The starting design was a 74-residue helical minibinder, modelled with its third helix lying against a flavin-nucleotide-binding protein from Archaea. All structures and effects on binding described here were computed, not measured.

Target sequence: MRRADKEISDPDEIRRALKGTQYMTLAMVKEGEPYLVSLSHGYDEERNSLYFHSASEGKKLDYMRASPSVWGQVVVDHGYAEDECTHRYATVMFKGRVRFLESLEDKRRAFSTMINQLDPNPEPLLKRLLNSEGLKTTVVGEIQIEKVTGKKSPGIVI

Starting design: NSEAEDRREAEELAGILRELDRQGFTFVQFEAWIEANRARLSPAQQRFAELFLDMLVLFQYSGNHEEIFEQLMQ

Predicted structure:
Amino acid sequence: MRRADKEISDPDEIRRALKGTQYMTLAMVKEGEPYLVSLSHGYDEERNSLYFHSASEGKKLDYMRASPSVWGQVVVDHGYAEDECTHRYATVMFKGRVRFLESLEDKRRAFSTMINQLDPNPEPLLKRLLNSEGLKTTVVGEIQIEKVTGKKSPGIVI
Amino acid sequence: NSEAEDRREAEELAGILRELDRQGFTFVQFEAWIEANRARLSPAQQRFAELFLDMLVLFQYSGNHEEIFEQLMQ
């Protein structure tokens, strides 16, 4: 039972999992204390980076500032197969390093990536984004992926 | 005209927008509401409404939109 999962070796499947999911779970550590958060994300294929945004203060920012090295995962859930007594899913786990974006150009790229991935009707939001003054003060993070692995239930194709 | 008056007017509109947010308004629904009510909004409220729409673009997928109101009321 435990060895039914298959390693995801195809980089295209990993890419599709990162682009096809709406939020990620991040694991952080500060002074030996772990913390978890779930965040909406966008995957920048060209830079191999995950974007997120945050209010200007918060526990996750304290943790990321203390140690920018994070682990995280996305889950592609295909549901429970009752007649097989198992969940059908894939998970992509990653290690990366957080940096906070400073330029408006970088922040616009990050938000455009997130909006296009998350919103079924992105055009009105993208149009408004071009003129948003609030972008100057919004905290935007980029996780540069350093390692990535995946596992999936047998027979799943992402 | 004064900063205190502008802030009171903004707080009044923030209360209304919070209620619409609890009702599940989307970005397009907020835009439509603000446009339909523009003539009734003071100049301070109109500026606040535009900032709210900008912040909504930036924060709509956070699990708690109260962060938008907290940031705007600073």

The binder's Phe27, Glu50, Leu53, Asp54 and Val57 gathered around the target's helical Arg128, while Leu58 met a largely hydrophobic patch nearby. Just past the third helix, the binder's Tyr61 reached the target's Ser40, Leu118 and Asp119.

The first trial, D54Q+L58M, changed two residues of the third helix. Asp54 had formed a salt bridge with the target's Arg128 and touched Ser132; Leu58 had packed against Phe111, Gly134 and Leu135, with a backbone hydrogen bond to His53. Predicted affinity was lower, and no reliable pose emerged. Glutamine gives up the negative charge and methionine is more flexible than leucine, so either could have been responsible.

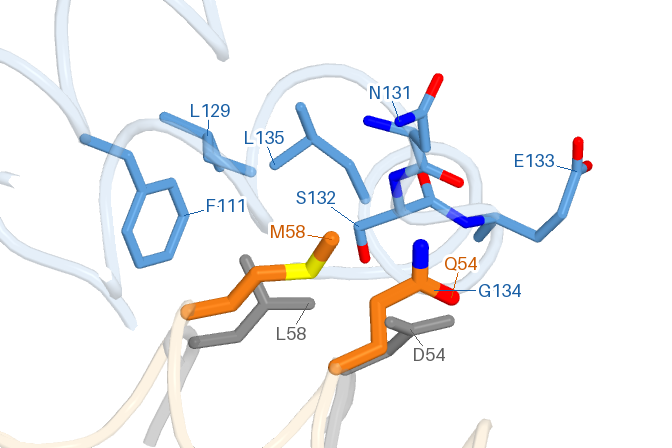
D54Q+L58M overlaid on the earlier pose near the target's Phe111, Ser132 and Leu135, with old side chains gray, new ones orange and target residues blue. In every panel, a dashed line is a polar contact in that particular model; only those that persist from model to model count as bonds in the text.

Trial 2 tested V57F+L58M, replacing that leucine along with a valine that had nestled against the target's Leu125, Arg128 and Leu129. The pair was expected to hurt. The binder's placement was uncertain, so crowding by the aromatic ring was only one possible cause.

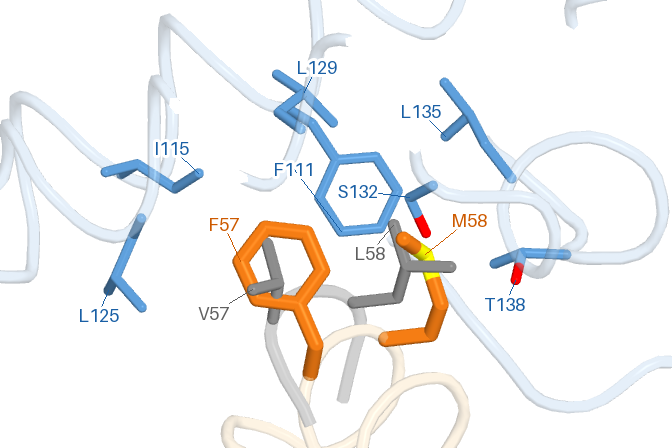
V57F+L58M beside the target's Phe111, Leu125 and Leu129.

In trial 3, E3Q+D54E+V57L+H65R lengthened the side chains at 54 and 57, both of which had touched the target's Arg128, and replaced two residues without steady contacts. The result was a predicted loss, with no dependable pose. Charge at 54 and hydrophobicity at 57 were preserved, suggesting that size might matter, though no mutation was isolated.

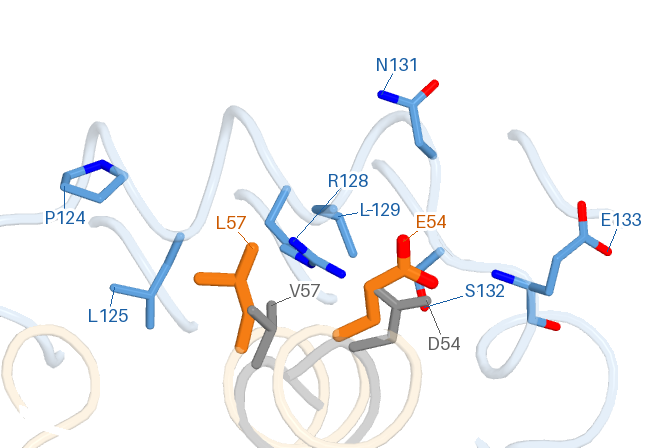
D54E and V57L overlaid on the earlier pose near the target's Leu125, Arg128 and Ser132.

Trial 4 made the single mutation F59M, where the third helix had rested a ring on the target's loop residue Ala55. It was predicted to be harmful and left the binding mode unresolved. In this setting, a flexible chain may have supported the contact less well than a flat ring.

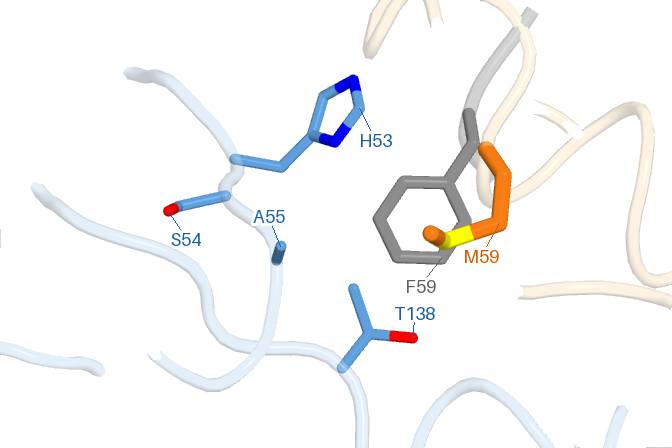
F59M near the target's His53, Ser54 and Ala55.

Trial 5 combined D54E+L56G+V57G+Y61F. Besides altering Asp54 and Val57 beside the target's Arg128, it replaced the non-contacting Leu56 and the loop residue Tyr61, which had packed on Leu118 and Asp119 and hydrogen-bonded to Asp119 and, through backbone, Ser40. Predicted affinity fell, and no pose was trustworthy. Adjacent glycines could have loosened the helix, and phenylalanine lacks tyrosine's hydrogen-bonding hydroxyl.

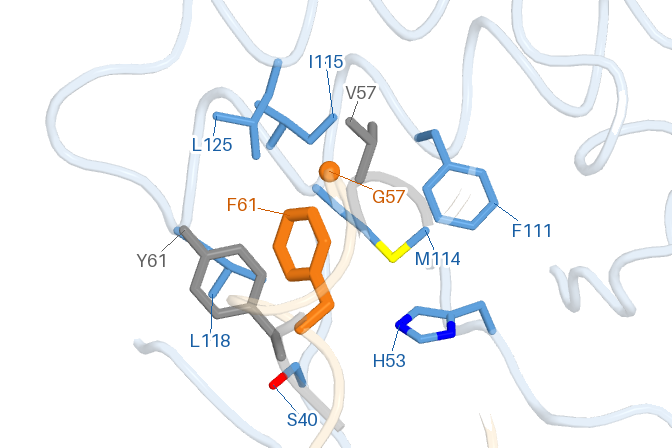
Y61F and V57G overlaid on the earlier pose near the target's Ser40, Leu118 and Leu125.

E50Y+F59T, in trial 6, removed the ring on the target's Ala55 and a glutamate that had held Arg128 through a salt bridge and a backbone hydrogen bond. This was expected to hurt. Without a clear pose, the lost charge could not be separated from the effect of threonine, which is small and poorly suited to helices.

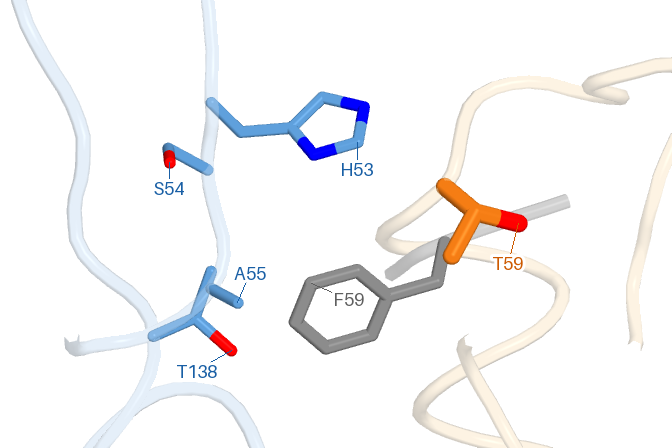
F59T near the target's His53, Ala55 and Thr138.

Trial 7 introduced V57L+L58M+Y61K+F69L. The first three positions had touched the target's Leu125, Phe111 and Asp119, respectively, among others, while Phe69 had no steady contact. A predicted loss followed, without a settled pose. Lysine could in principle pair with Asp119, but it offers no ring for packing, and two neighboring contacts had changed too.

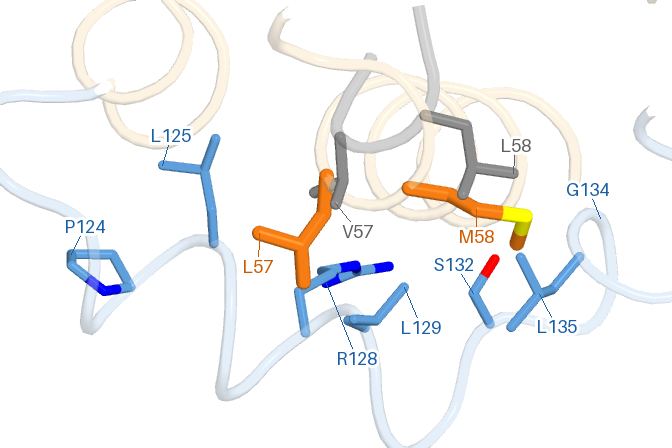
L58M and V57L overlaid on the earlier pose near the target's Leu125, Leu129 and Leu135.

Trial 8, E50D+L58Y, shortened the acid paired with the target's Arg128 and put an aromatic ring where leucine had met Phe111 and Leu135. The combination was predicted to be harmful. Its pose was unreliable, but tyrosine may have been too bulky and polar for that patch.

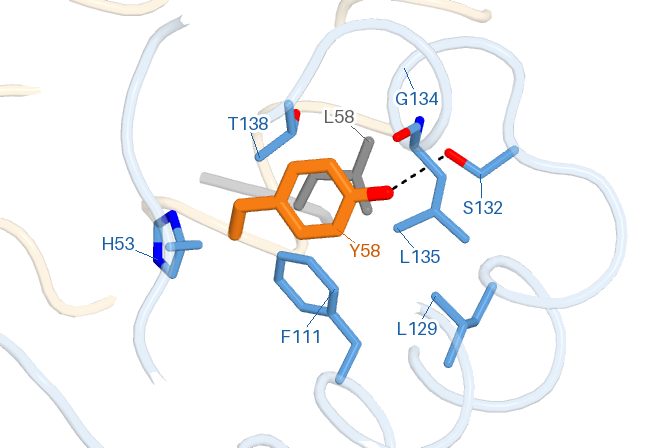
L58Y among the target's Phe111, Leu129 and Leu135.

In trial 9, S62L replaced a loop serine that had only grazed the target's strand residue His53. Predicted affinity dropped. No convincing pose was found, and so faint an original contact did not explain the result.

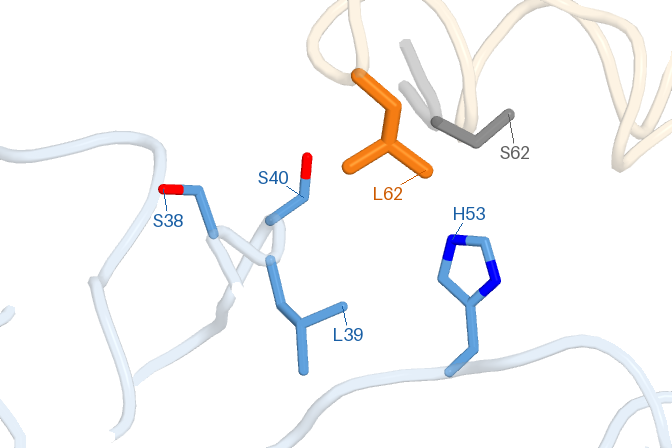
S62L near the target's Ser38, Ser40 and His53.

Trial 10 used D54A+Y61F to remove the carboxylate facing the target's Arg128 and the hydroxyl of the tyrosine beside Asp119. The change was expected to hurt. The binder could not be placed with confidence, and either lost polar group might have mattered.

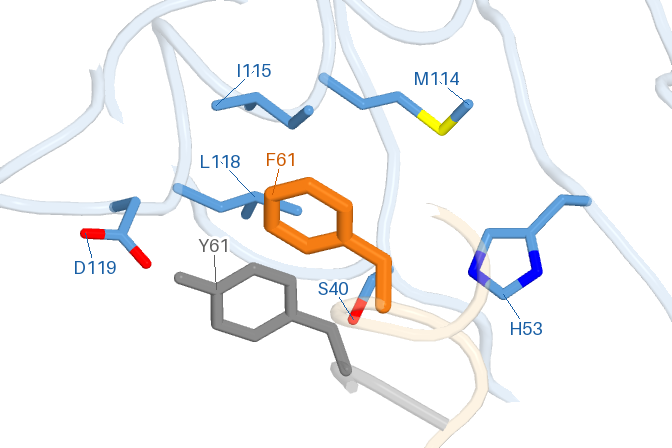
Y61F overlaid on the earlier pose near the target's Ser40, Leu118 and Asp119.

Trial 11, L58I, moved the branch point of the side chain lying on the target's Phe111, Gly134 and Leu135. It was predicted to be harmless but no better, and was not kept. Isoleucine preserved those contacts and the His53 backbone bond, and added Leu129 and Thr138. The binder also gained contacts along target residues 132 to 134, while its Phe27 lost Pro124 and Leu125, so gains and losses may have cancelled.

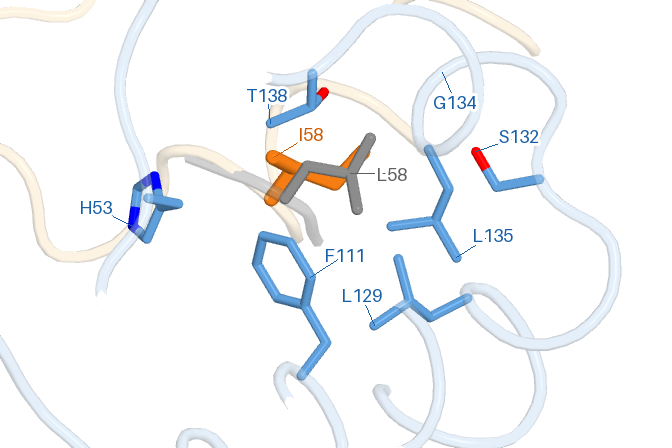
L58I among the target's Phe111, Leu129, Leu135 and Thr138.

In trial 12, E50S removed one of the two acids paired with the target's Arg128. Predicted affinity was about the same, and the starting design remained the current lead. This salt bridge may have been dispensable, although the variant's uncertain pose weakened that inference.

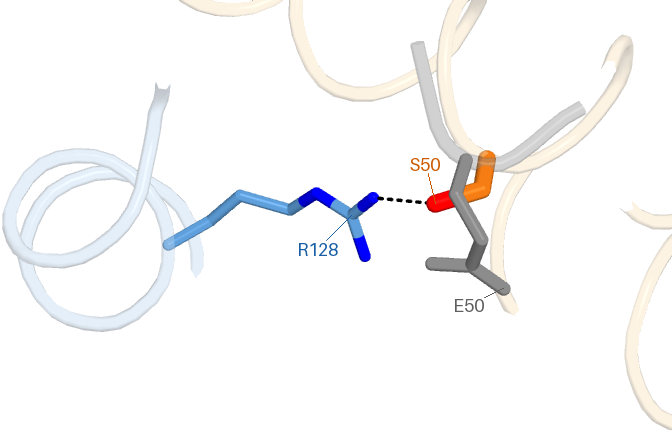
E50S beside the target's Arg128.

Trial 13 turned to the second helix with F27L, where the ring had covered the target's Pro124, Leu125 and Arg128. This brought a predicted loss and no well-defined pose. Leucine was perhaps too small to span the same surface.

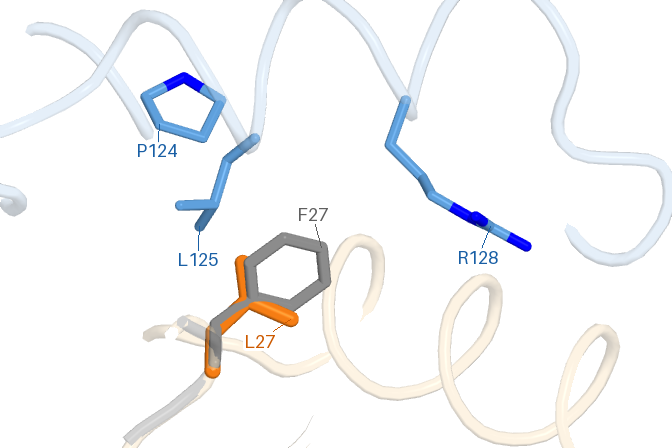
F27L overlaid on the earlier pose near the target's Pro124, Leu125 and Arg128.

L58E, in trial 14, put an acid in place of the leucine against the target's Phe111 and Leu135. It was predicted to be harmful. No firm pose emerged, but burying a charge against nonpolar residues is costly, which would fit the tolerance of isoleucine here.

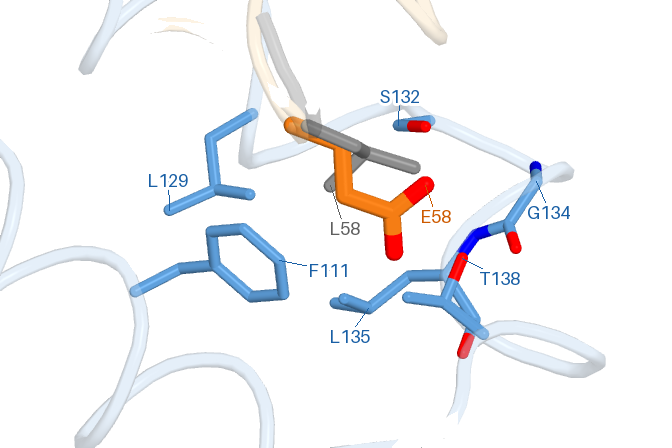
L58E near the target's Phe111, Leu129 and Leu135.

Trial 15 combined R47E+F59M+Q60R+S62L. Arg47 had no steady contact, Phe59 lay on the target's Ala55, Gln60 brushed Asp119 and Leu125, and Ser62 grazed His53. The set was expected to help and became the current lead. Arg60 formed a salt bridge with Asp119 and packed on Leu125, Leu62 packed on His53 and Ser54, Met59 only skimmed His53, and Glu47 made no steady contact. The binder's Tyr61 traded its backbone bond to Ser40 for packing on Ser40, Met114 and Ile115, while Asp54 lost Ser132 and Leu58 lost Phe111.

F59M and S62L had each been a predicted loss alone, so their effects apparently depended on context. The new salt bridge was a plausible contributor, but no variant isolated it.

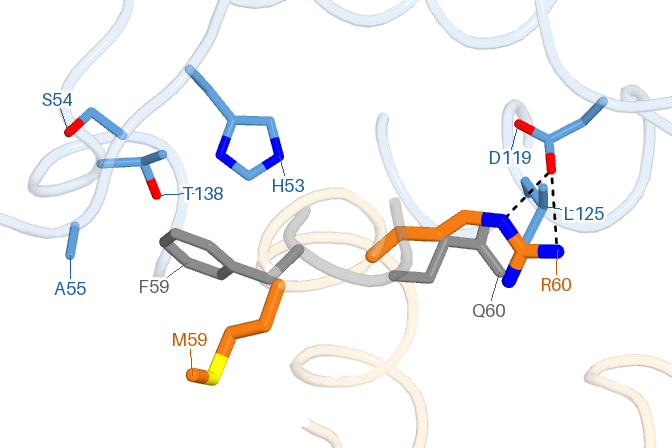
Q60R and F59M near the target's His53, Ala55, Asp119 and Leu125.

Trial 16 added H65R in the fourth helix, where histidine had no steady target contact. The predicted gain was large, and this variant became the current lead. Arg65 made no steady contact either, although the binder's Asp54 regained Ser132 and hydrogen-bonded to it. The contacts did not account for so large an effect, which may have been indirect. In trial 3, the same mutation had come with different partners on the starting design.

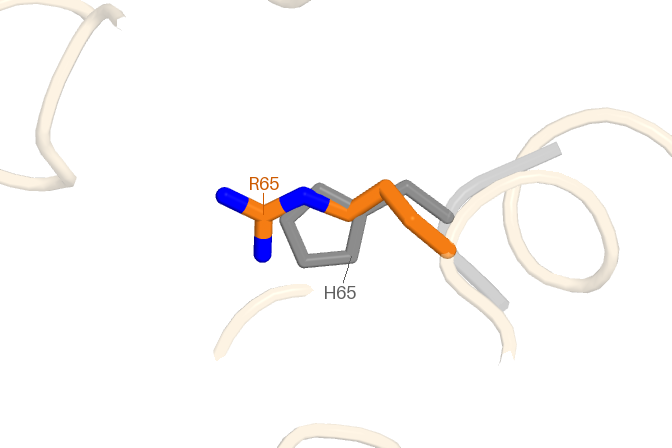
H65R, with no target residue close enough to be drawn.

Trial 17, D54L+L62F, replaced the aspartate bonded to the target's Arg128 and Ser132 and enlarged the leucine on His53 and Ser54. Predicted affinity was far lower, so the current lead stood. The binder adopted a different pose, with Leu54 on Phe111, Ile115 and Leu125, and Phe62 on Tyr23, Ser38 and Leu39. Losing a polar anchor, adding bulk or both may have displaced it.

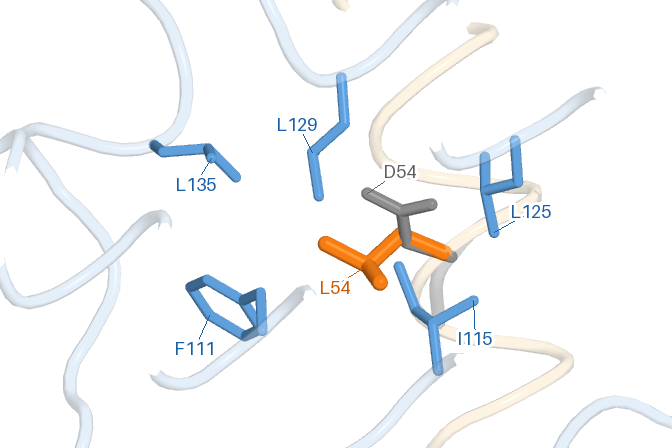
D54L near the target's Phe111, Ile115 and Leu125, with the earlier binder overlaid on the variant's pose.

In trial 18, S42T+M55A changed a loop serine and a third-helix methionine, neither in steady contact with the target. The pair was predicted to be helpful and was kept. Neither new residue made a steady contact, leaving the gain unexplained by the interface, though alanine does favor helices.

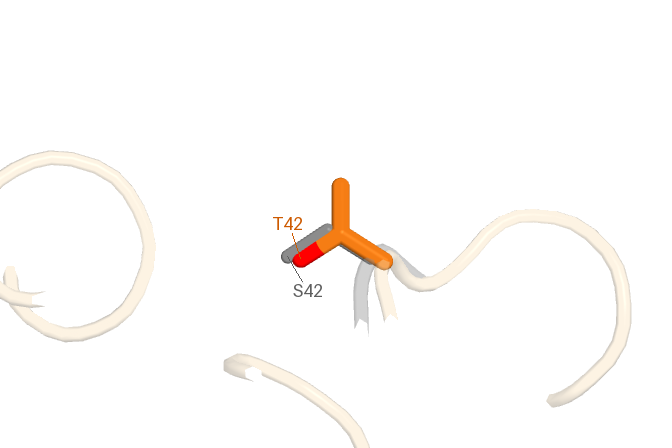
S42T, with no target residue near enough to be shown.

The best design overall carried S42T+R47E+M55A+F59M+Q60R+S62L+H65R. Its interface was modelled with confidence, and its predicted affinity was far higher than that of the start.

Final design: NSEAEDRREAEELAGILRELDRQGFTFVQFEAWIEANRARLTPAQQEFAELFLDALVLMRYLGNREEIFEQLMQ

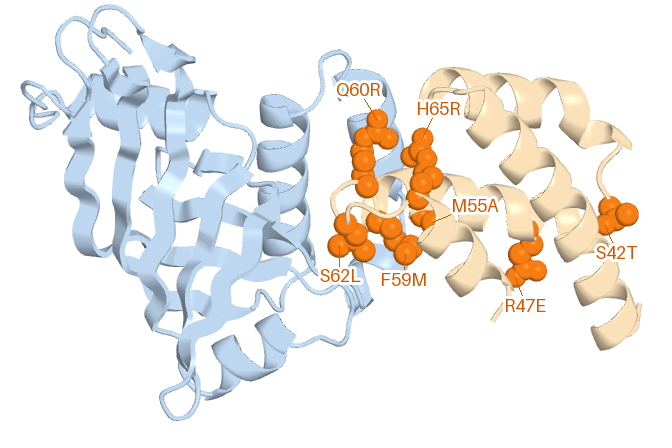
The final complex, with the target pale blue, the binder pale orange and side chains that differ from the start as orange spheres.

For this target, the predictions favored hydrophobic packing flanked by complementary charges. On the binder's helices, that meant an aromatic ring at 27 over the target's Pro124 and Leu125, a compact valine at 57 against Leu125 and Leu129, and leucine or isoleucine at 58 by Leu135. The target's Arg128 was met by the binder's Leu53, Glu50 and Asp54. Every variant replacing Asp54, Val57 or Tyr61 was a predicted loss, though always alongside other mutations, whereas Glu50 seemed more negotiable.

In the binder's loop, the favored combination was arginine at 60 and tyrosine at 61, both engaging the target's Asp119, with leucine at 62 on His53. Arginine at 65 was strongly favored in that setting despite lacking a steady contact. The predictions argued against an acid at 58, leucine at 27, and introducing Met59 or Leu62 alone, and more tentatively against bulky rings at 57, 58 or 62 and glycines within the third helix.